# Reading a nanobody interface on a DUF6894 protein, one substitution at a time

The target is a DUF6894 domain-containing protein from Hyphomicrobiales; "DUF" marks a domain of unknown function. The binder is a nanobody, a single antibody domain that usually makes contact through three loops, CDR1 to CDR3.

Structures and binding outcomes alike are a model's predictions, not laboratory observations. Whether any of these designs really binds is unknown.

Target sequence: MPRYFVDTDDGTTSVVDREGFEFADPGAARNAAIRALRDMAADSLPDGTSRTFRVAVRANARTLLYSATLIFEGHWEKGLPGAGN

Starting nanobody: QVQLQESGGGLVQAGGSLRLSCAASERNIRRYSFGWFRQGPGKEREFAAAITAYIGPTYYADSVKGRFTISRDNDKNTVYLQMNSLKPDDTAVYYCAAAKYGSSSDYNFESEYAYWGQGTQVTVSS

This is the structural model for those sequences.
């Protein structure tokens, strides 16, 4: 089976995959990366802060096959604490 | 606070297999990285294996690579170390350790782990 490398970033921690995973095809690797993205967001977003989550699927050290970014931006509306304006 | 309890240690003949378990008190272990460390007789504690949070890339000491497999079951809040082709040199107390997801990727250093089990003895006879 082909080997793919899945990097993650939950907004505070980046992990570069040096060992890789065997997947049947790059679509399977992408689906695993998207699941990780969802789980990282589910664990972190309830705190209300702005946050960026990233995943990447690589075929090797230099070949990027797929990437996904999930961005949360929250703000208080006008007239509330922390609204910025 | 995560409390960790190892089990599955014992006496096994060379060439045999054992599966260690590490039960965690935390219900959401997917957000933790886990490591297995071991301390042989008269030796310093050394890194054996790690599994990172979420997707779970794994990392092994050269001395165990290809023979040991770390895995986790997030539903059971348990981390496993499957040890195959055991050798007398694998005789040690095996410790489970946990770290919250942080900015460091030095999973082979003891200082990265905040929570530790009490250890389980593995003895491999010839």
């Amino acid at each position: 089976m082909p080997r793919y490398f899945v990097d993650t970033d939950d907004g505070t921690t980046s992990v570069v995959d040096r060992e890789g995973f065997e997947f049947a095809d790059p679509g399977a690797a992408r689906n695993a990366a998207i699941r990780a993205l969802r789980d990282m967001a589910a664990d972190s977003l309830p705190d209300g802060t702005s946050r960026t989550f990233r995943v990447a699927v690589r075929a090797n050290a230099r070949t990027l096959l797929y990437s996904a970014t999930l961005i949360f931006e929250g703000h208080w509306e006008k007239g509330l604490p922390g609204a910025g304006n | 606070q995560v409390q960790l309890q190892e089990s599955g240690g014992g006496l096994v003949q060379a060439g045999g297999s054992l599966r260690l378990s590490c039960a965690a008190s935390e219900r959401n272990i997917r957000r933790y990285s886990f490591g297995w460390f071991r301390q042989g007789p008269g030796k310093e504690r050394e890194f054996a294996a790690a599994i990172t949070a979420y997707i779970g890339p794994t990392y092994y000491a050269d001395s165990v690579k290809g023979r040991f497999t770390i895995s986790r079951d997030n539903d059971k809040n348990t981390v496993y170390l499957q040890m195959n082709s055991l050798k007398p040199d694998d005789t040690a107390v095996y410790y489970c350790a946990a770290a919250k997801y942080g900015s460091s990727s030095d999973y082979n250093f003891e200082s990265e782990y905040a929570y530790w089990g009490q250890g389980t003895q593995v003895t491999v006879s010839s």

Residues are counted sequentially along each chain, not by an antibody numbering scheme. Substitutions are always in the nanobody.

The site on the target combines two characters. One is acidic: D39 and D43 on a helix, D9 and D10 near the end of a strand, and D17 and E19 in a loop. The other is greasy: V6, F21, A32 and A36, with V15 nearby. In the starting model, CDR1 residues N28 and R30 face the helix acids, CDR2 residues Y54, I55 and P57 span the helix and the greasy patch, and CDR3 residue Y101 reaches target T8, D10, T13 and V15.

## K100E and Y107L

Problem: K to E at position 100 and Y to L at position 107 both fall in CDR3, where neither old side chain holds a lasting contact with the target. Can residues off the interface matter?

Solution: Predicted affinity is higher, and both substitutions join the current lead. Neither new residue touches the target. Y101 gains a hydrogen bond to the backbone of target T8, but the contacts don't show how the substitutions would cause that.

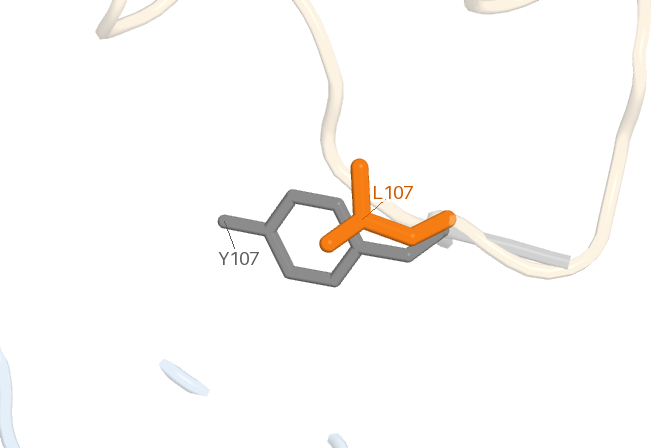
Y107L, with the old side chain in gray and the new one in orange, the old binder laid onto the new pose; no target residue (blue) is close enough to be drawn. Dashes in these pictures mark polar contacts in a single prediction; the text follows the consensus of the predictions, so the two can differ.

## N28K and R30Y

Problem: In CDR1, N28 hydrogen-bonds to target D43, while R30 lies against D39 and forms salt bridges with D39 and D43. What happens with N to K at position 28 and R to Y at position 30?

Solution: Predicted affinity is lower, so the current lead stands. K28 rests against D43 and Y30 against D39, but no salt bridge is modelled at either position. Losing R30's charge pairing may contribute, since tyrosine is neutral.

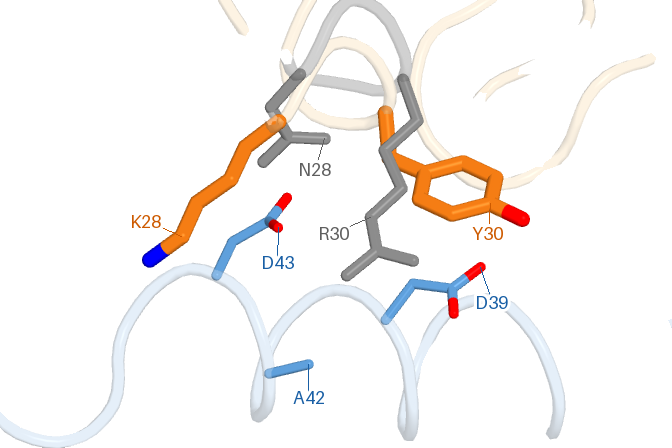
R30Y and N28K beside target residues D39, A42 and D43.

## N28D and Y54L

Problem: N28 hydrogen-bonds to target D43. In CDR2, Y54 does the same while lying against D39, M40 and D43. Does the interface tolerate N to D at position 28 with Y to L at position 54?

Solution: Predicted affinity is much lower, and the variant is set aside. The model doesn't settle on a binding arrangement, so there are no new contacts to read. A plausible factor is charge: D28 would bring a negative side chain towards an already acidic helix.

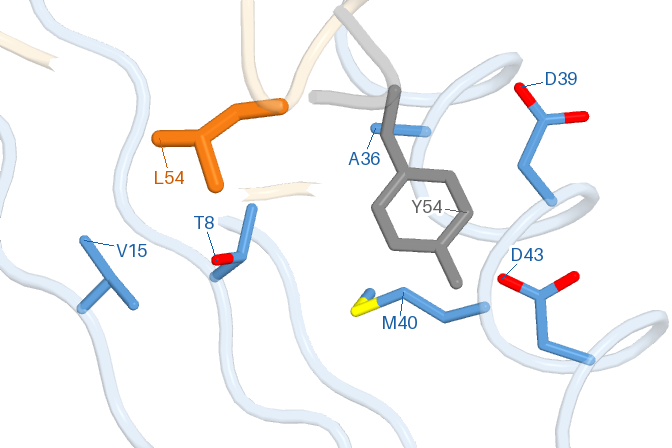
Y54L with target residues T8, V15, A36, D39, M40 and D43.

## I55V and P57K

Problem: CDR2 residue I55 sits against target V6, F21 and A36, and P57 against F21. Could I to V at position 55 and P to K at position 57 serve this area as well?

Solution: No: predicted affinity is much lower, and the lead keeps I55 and P57. The modelled complex is too uncertain to assign contacts to V55 or K57. Nothing here separates the slightly smaller greasy side chain from the new charge.

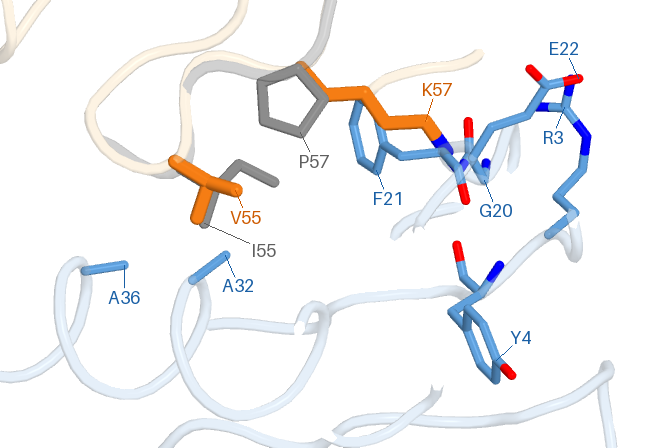
P57K and I55V, the variant laid onto the earlier design's pose, near target residues including G20, F21, A32 and A36.

## Y54F and Y101T

Problem: Y54 combines contact with target D39, M40 and D43 with a hydrogen bond to D43. Y101 hydrogen-bonds to T8 and to the backbone of T8 and D9, and lies against T8, D10, V15 and M40. How much of this survives Y to F at position 54 and Y to T at position 101?

Solution: Predicted affinity is much lower, leaving the lead unchanged. No dependable pose emerges. Threonine is smaller than tyrosine and has no aromatic ring, which probably leaves it less able to cover Y101's wide set of contacts, though Y54F may also contribute.

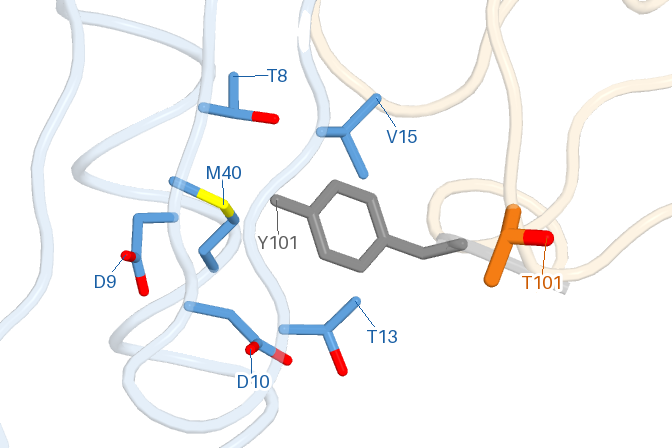
Y101T, the variant laid onto the earlier design's pose, with target residues T8, D9, D10, T13, V15 and M40.

## N28Y and Y54E

Problem: N28 and Y54 both hydrogen-bond to target D43, and Y54 also covers D39 and M40. What if the ring moves, with N to Y at position 28 and Y to E at position 54?

Solution: This variant also has much lower predicted affinity and isn't carried forward. Its binding pose is unresolved. E54 would place a negative charge where Y54 met D39 and D43, so repulsion is a reasonable suspicion, but Y28 changes at the same time.

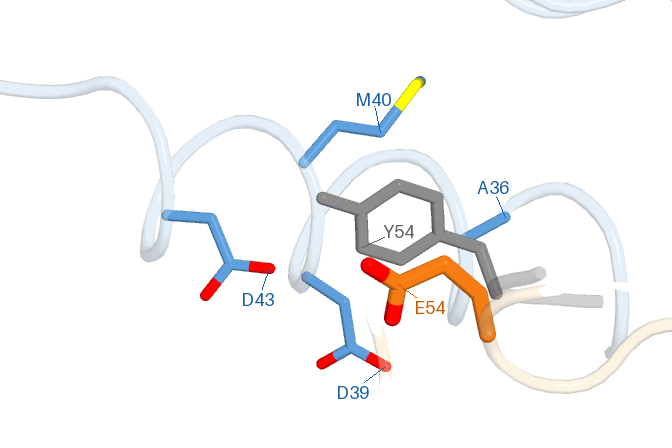
Y54E, the variant laid onto the earlier design's pose, beside target residues A36, D39, M40 and D43.

## Y54F and Y59N

Problem: Y54 touches target D39, M40 and D43 and hydrogen-bonds to D43. Nearby in CDR2, Y59 lies against E19. Is the aromatic ring enough with Y to F at position 54 and Y to N at position 59?

Solution: Predicted affinity is much lower, and the lead keeps both tyrosines. F54 retains the surface contacts and adds A36, but lacks the hydroxyl and loses the hydrogen bond to D43. N59 only grazes E19. R31 gains a salt bridge with D43 as R30 loses its own. The missing hydroxyl may matter, but the pair doesn't isolate it.

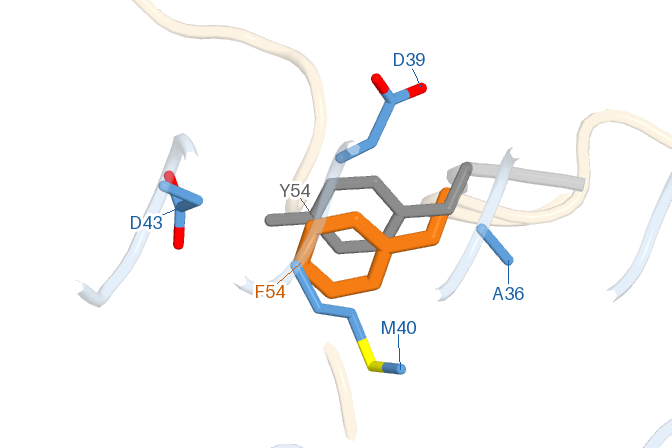
Y54F with target residues A36, D39, M40 and D43.

## R30K and I55S

Problem: R30 forms salt bridges with target D39 and D43, while I55 fills a greasy area formed by V6, F21 and A36. What do R to K at position 30 and I to S at position 55 preserve?

Solution: Predicted affinity is lower, so neither substitution is kept. K30 retains both salt bridges, whereas S55 touches only V6. The likelier weak point is serine, which is small and polar against a greasy surface.

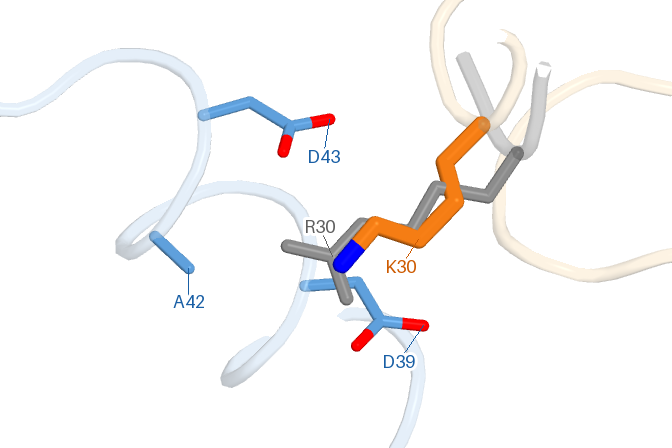
R30K near target residues D39, A42 and D43.

## R30N and Y101T

Problem: R30 pairs with target D39 and D43, and Y101 anchors CDR3 around T8, D9, D10, V15 and M40. Can the binder accept R to N at position 30 and Y to T at position 101?

Solution: Predicted affinity is much lower, and the lead stays put. The model gives no trustworthy placement for either new side chain. Both charge and aromatic surface are lost, so blame can't be divided between them.

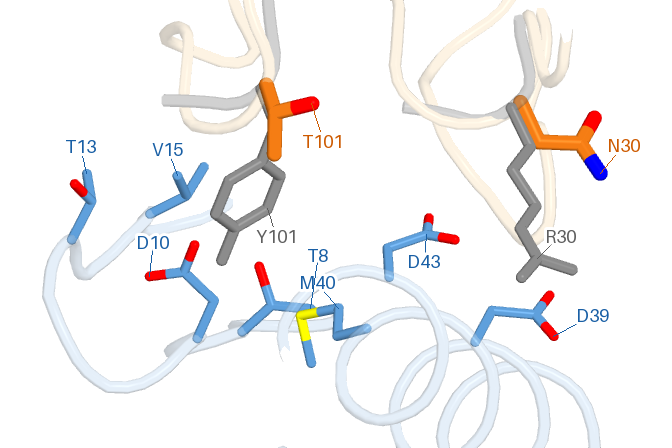
Y101T and R30N, the variant laid onto the earlier design's pose, near target residues including T8, D10, V15, D39 and D43.

## N28R and P57K

Problem: N28 hydrogen-bonds to target D43, and P57 rests against F21. Both positions border acidic residues. What do N to R at position 28 and P to K at position 57 add?

Solution: Predicted affinity is higher, and both substitutions enter the current lead. R28 lies against D43 and hydrogen-bonds to its backbone; K57 forms a salt bridge with D17 and touches G20 and F21. Positive side chains plausibly suit this acidic surface, though the two aren't tested separately.

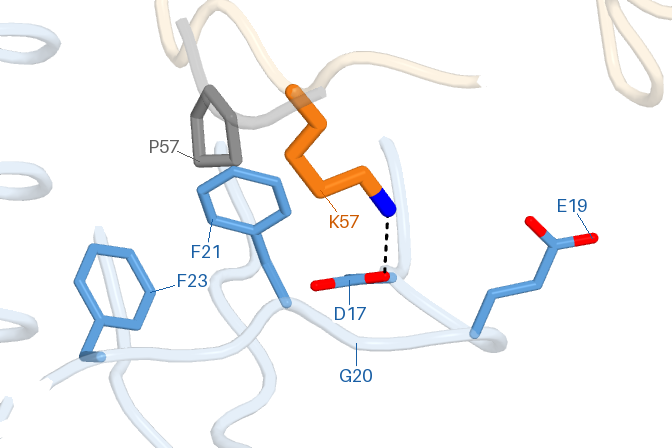
P57K beside target residues D17, E19, G20, F21 and F23.

## R30G and Y54T

Problem: R30 makes salt bridges with target D39 and D43. Y54 covers D39, M40 and D43 and hydrogen-bonds to D43. How does the helix contact fare with R to G at position 30 and Y to T at position 54?

Solution: Predicted affinity is much lower, and the lead is unchanged. Again the modelled complex is unreliable. Both replacements are much smaller, which probably leaves less contact with the helix.

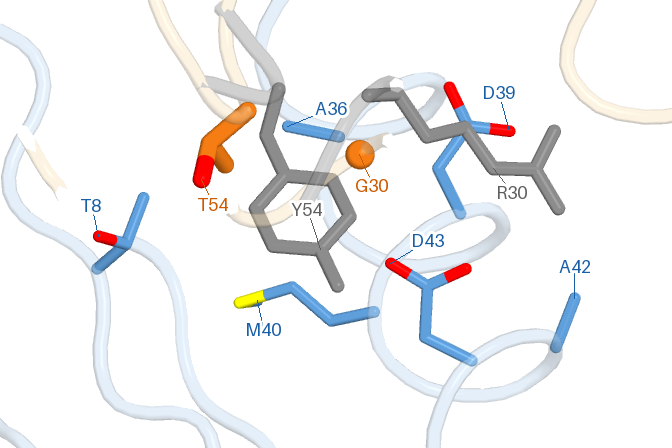
Y54T and R30G with target residues T8, A36, D39, M40, A42 and D43.

## Y59T and G102F

Problem: Y59 lies against target E19 and hydrogen-bonds to it, while G102 in CDR3 only brushes T13 and V15. Does Y to T at position 59 with G to F at position 102 offer a useful exchange?

Solution: Predicted affinity is much lower, so both original residues stay. F102 reaches V15, but T59 has no lasting target contact and the binder shifts. K57 loses its salt bridge with D17, and I55 loses T8 and A36. Phenylalanine's bulk may contribute to the shift.

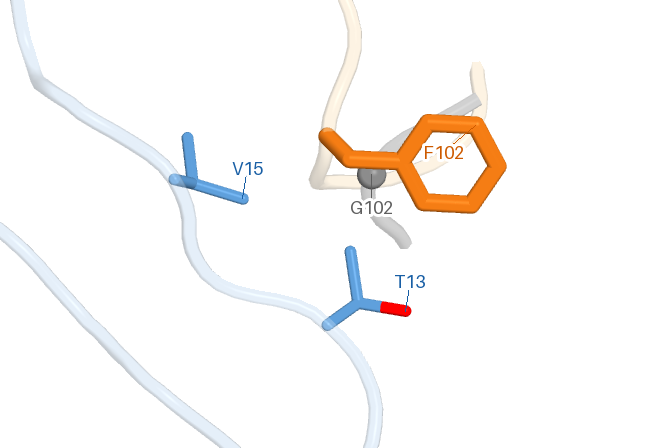
G102F near target residues T13 and V15.

## R28A and R31N

Problem: R28 rests against target D43 and hydrogen-bonds to its backbone; its CDR1 neighbor R31 also touches D43. Are these arginines dispensable, with R to A at position 28 and R to N at position 31?

Solution: Predicted affinity is much lower, and the lead retains both arginines. A28 and N31 each make only marginal contact with D43. Removing two positive charges beside an acidic residue is a likely cause, but their shares are unknown.

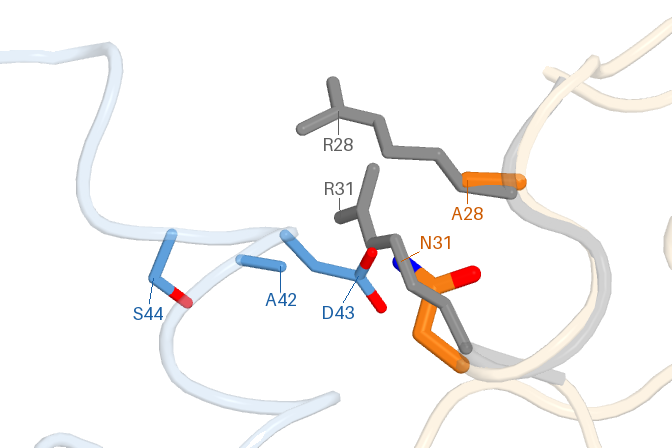
R28A and R31N beside target residues A42, D43 and S44.

## R30Y and G102M

Problem: R30 has salt bridges with target D39 and D43, while G102 lies at the edge of T13 and V15. What follows from R to Y at position 30 and G to M at position 102?

Solution: Predicted affinity is much lower, and the lead is kept. Y30 finds D10, M40 and D43, including a hydrogen bond to D10, but M102 holds no lasting contact. The pose shifts: Y54 loses its hydrogen bond to D43, and R28 ends up near the target's R51, a like charge. The new contacts evidently don't compensate in the model.

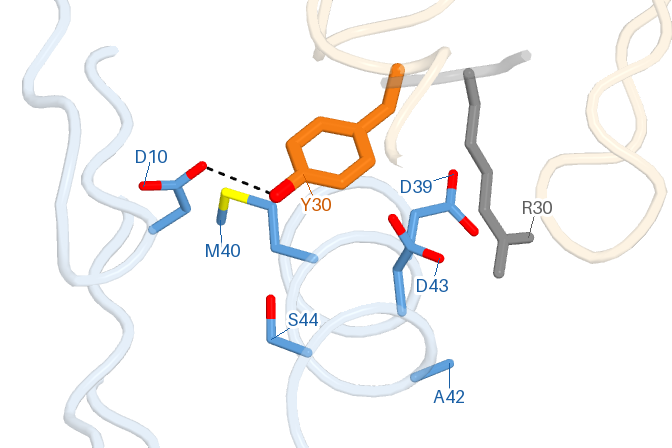
R30Y with target residues including D10, D39, M40 and D43.

## R30S and Y59E

Problem: R30 forms salt bridges with target D39 and D43, and Y59 hydrogen-bonds to E19. What is the effect of R to S at position 30 and Y to E at position 59, which removes one positive charge and adds a negative one?

Solution: Predicted affinity is higher, and both substitutions become part of the lead. S30 hydrogen-bonds to D43, R28 now touches A42, and Y54 reaches A36. Yet E59 sits near E19, a like charge, and R28 loses its backbone hydrogen bond. The contacts don't clearly explain the gain.

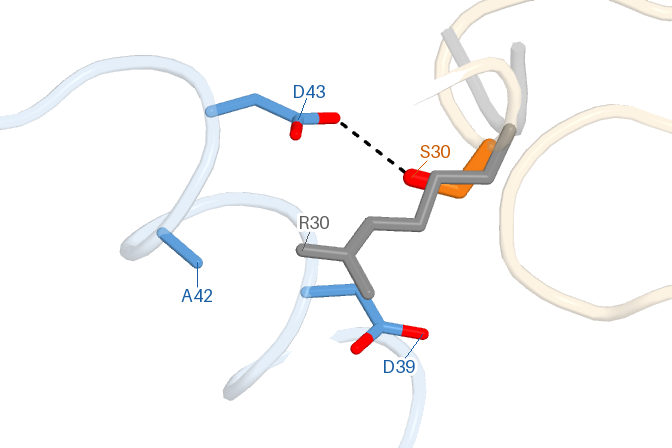
R30S near target residues D39, A42 and D43.

## I55V and A114D

Problem: I55 touches target V6, T8 and A36; A114 in CDR3 has no lasting target contact. Does I to V at position 55 with A to D at position 114 alter the balance?

Solution: Predicted affinity is essentially unchanged, so the lead keeps I55 and A114. V55 still meets V6, and its backbone hydrogen-bonds to R35. D114 remains off the target. Valine is also greasy, which may be why this pair is tolerated.

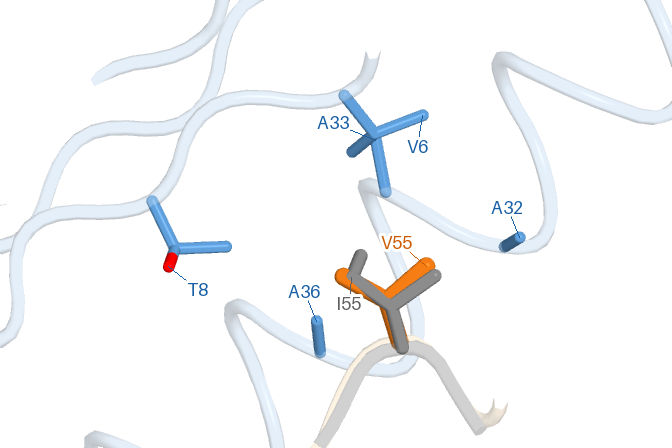
I55V with target residues V6, T8, A32, A33 and A36.

## I55V and D106T

Problem: I55 again faces target V6, T8 and A36, while D106 in CDR3 touches nothing lasting. What changes when I to V at position 55 is paired with D to T at position 106?

Solution: Predicted affinity is much lower, and the variant is dropped. T106 gains a hydrogen bond to E19, but K57 loses its salt bridge with D17 and Y101 loses its contacts with T8. Because V55 is tolerated beside D114, suspicion leans towards D106T, without proof.

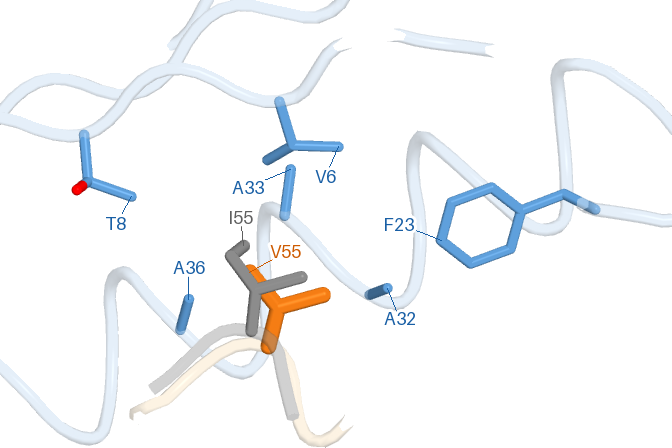
I55V near target residues including V6, T8, F23 and A36.

## Y54N and D106T

Problem: Y54 lies against target A36, D39, M40 and D43 and hydrogen-bonds to D43; D106 makes no lasting contact. Can a smaller polar residue take over, with Y to N at position 54 and D to T at position 106?

Solution: Predicted affinity is much lower, and the lead remains as it was. No firm pose is found. Asparagine has no aromatic ring to cover the helix, a probable weakness, although D106T is again present.

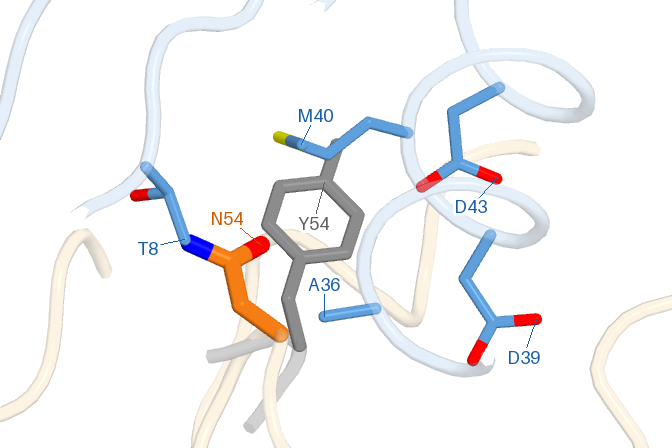
Y54N with target residues T8, A36, D39, M40 and D43.

## The overall best design

The best design is the lead set by R30S and Y59E. It carries N28R, R30S, P57K, Y59E, K100E and Y107L, and its predicted affinity is much higher than the starting design's.

Final nanobody: QVQLQESGGGLVQAGGSLRLSCAASERRISRYSFGWFRQGPGKEREFAAAITAYIGKTEYADSVKGRFTISRDNDKNTVYLQMNSLKPDDTAVYYCAAAEYGSSSDLNFESEYAYWGQGTQVTVSS

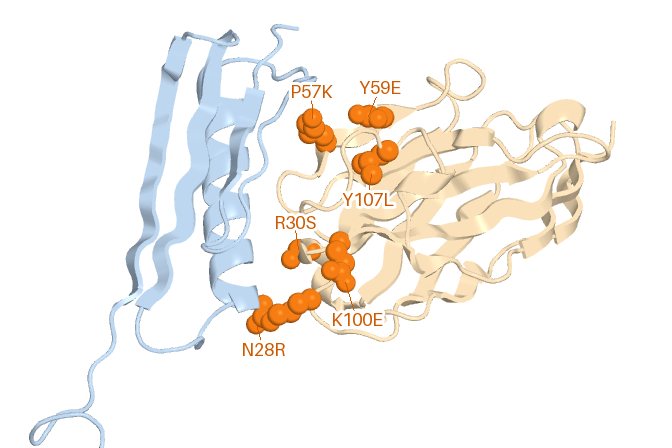
The whole final complex, with the target in pale blue, the binder in pale orange and the side chains that differ from the start as orange spheres.

## What this target wants from a binder

The predictions favor tyrosine at positions 54 and 101. Y54 joins aromatic contact with the target helix to a hydrogen bond with D43; every replacement tried comes with much lower predicted affinity, though always beside another substitution. Y101 gathers T8, D9, D10, T13 and V15, and threonine fails there in both pairings.

At position 55, a greasy side chain suits V6 and A36. Isoleucine is the safe choice, valine depends on its partner, and serine looks poor. Position 57 favors lysine in the lead, where it pairs with D17, but the same lysine fails alongside I55V.

Near D43, arginine at position 28 is favored, while aspartate, tyrosine and alanine all appear in much weaker predictions. Positive charge alone isn't a guarantee: lysine there, paired with R30Y, also scores lower. Position 30 doesn't require a charge, since serine works beside E59. That glutamate is tolerated near E19, but isn't a general argument for adding acids.

The predictions advise against bulk at G102 and against D106T, with the caution that neither was tested alone. They also favor E100 and L107 as a pair, a reminder that residues without target contacts can matter for reasons the interface doesn't reveal.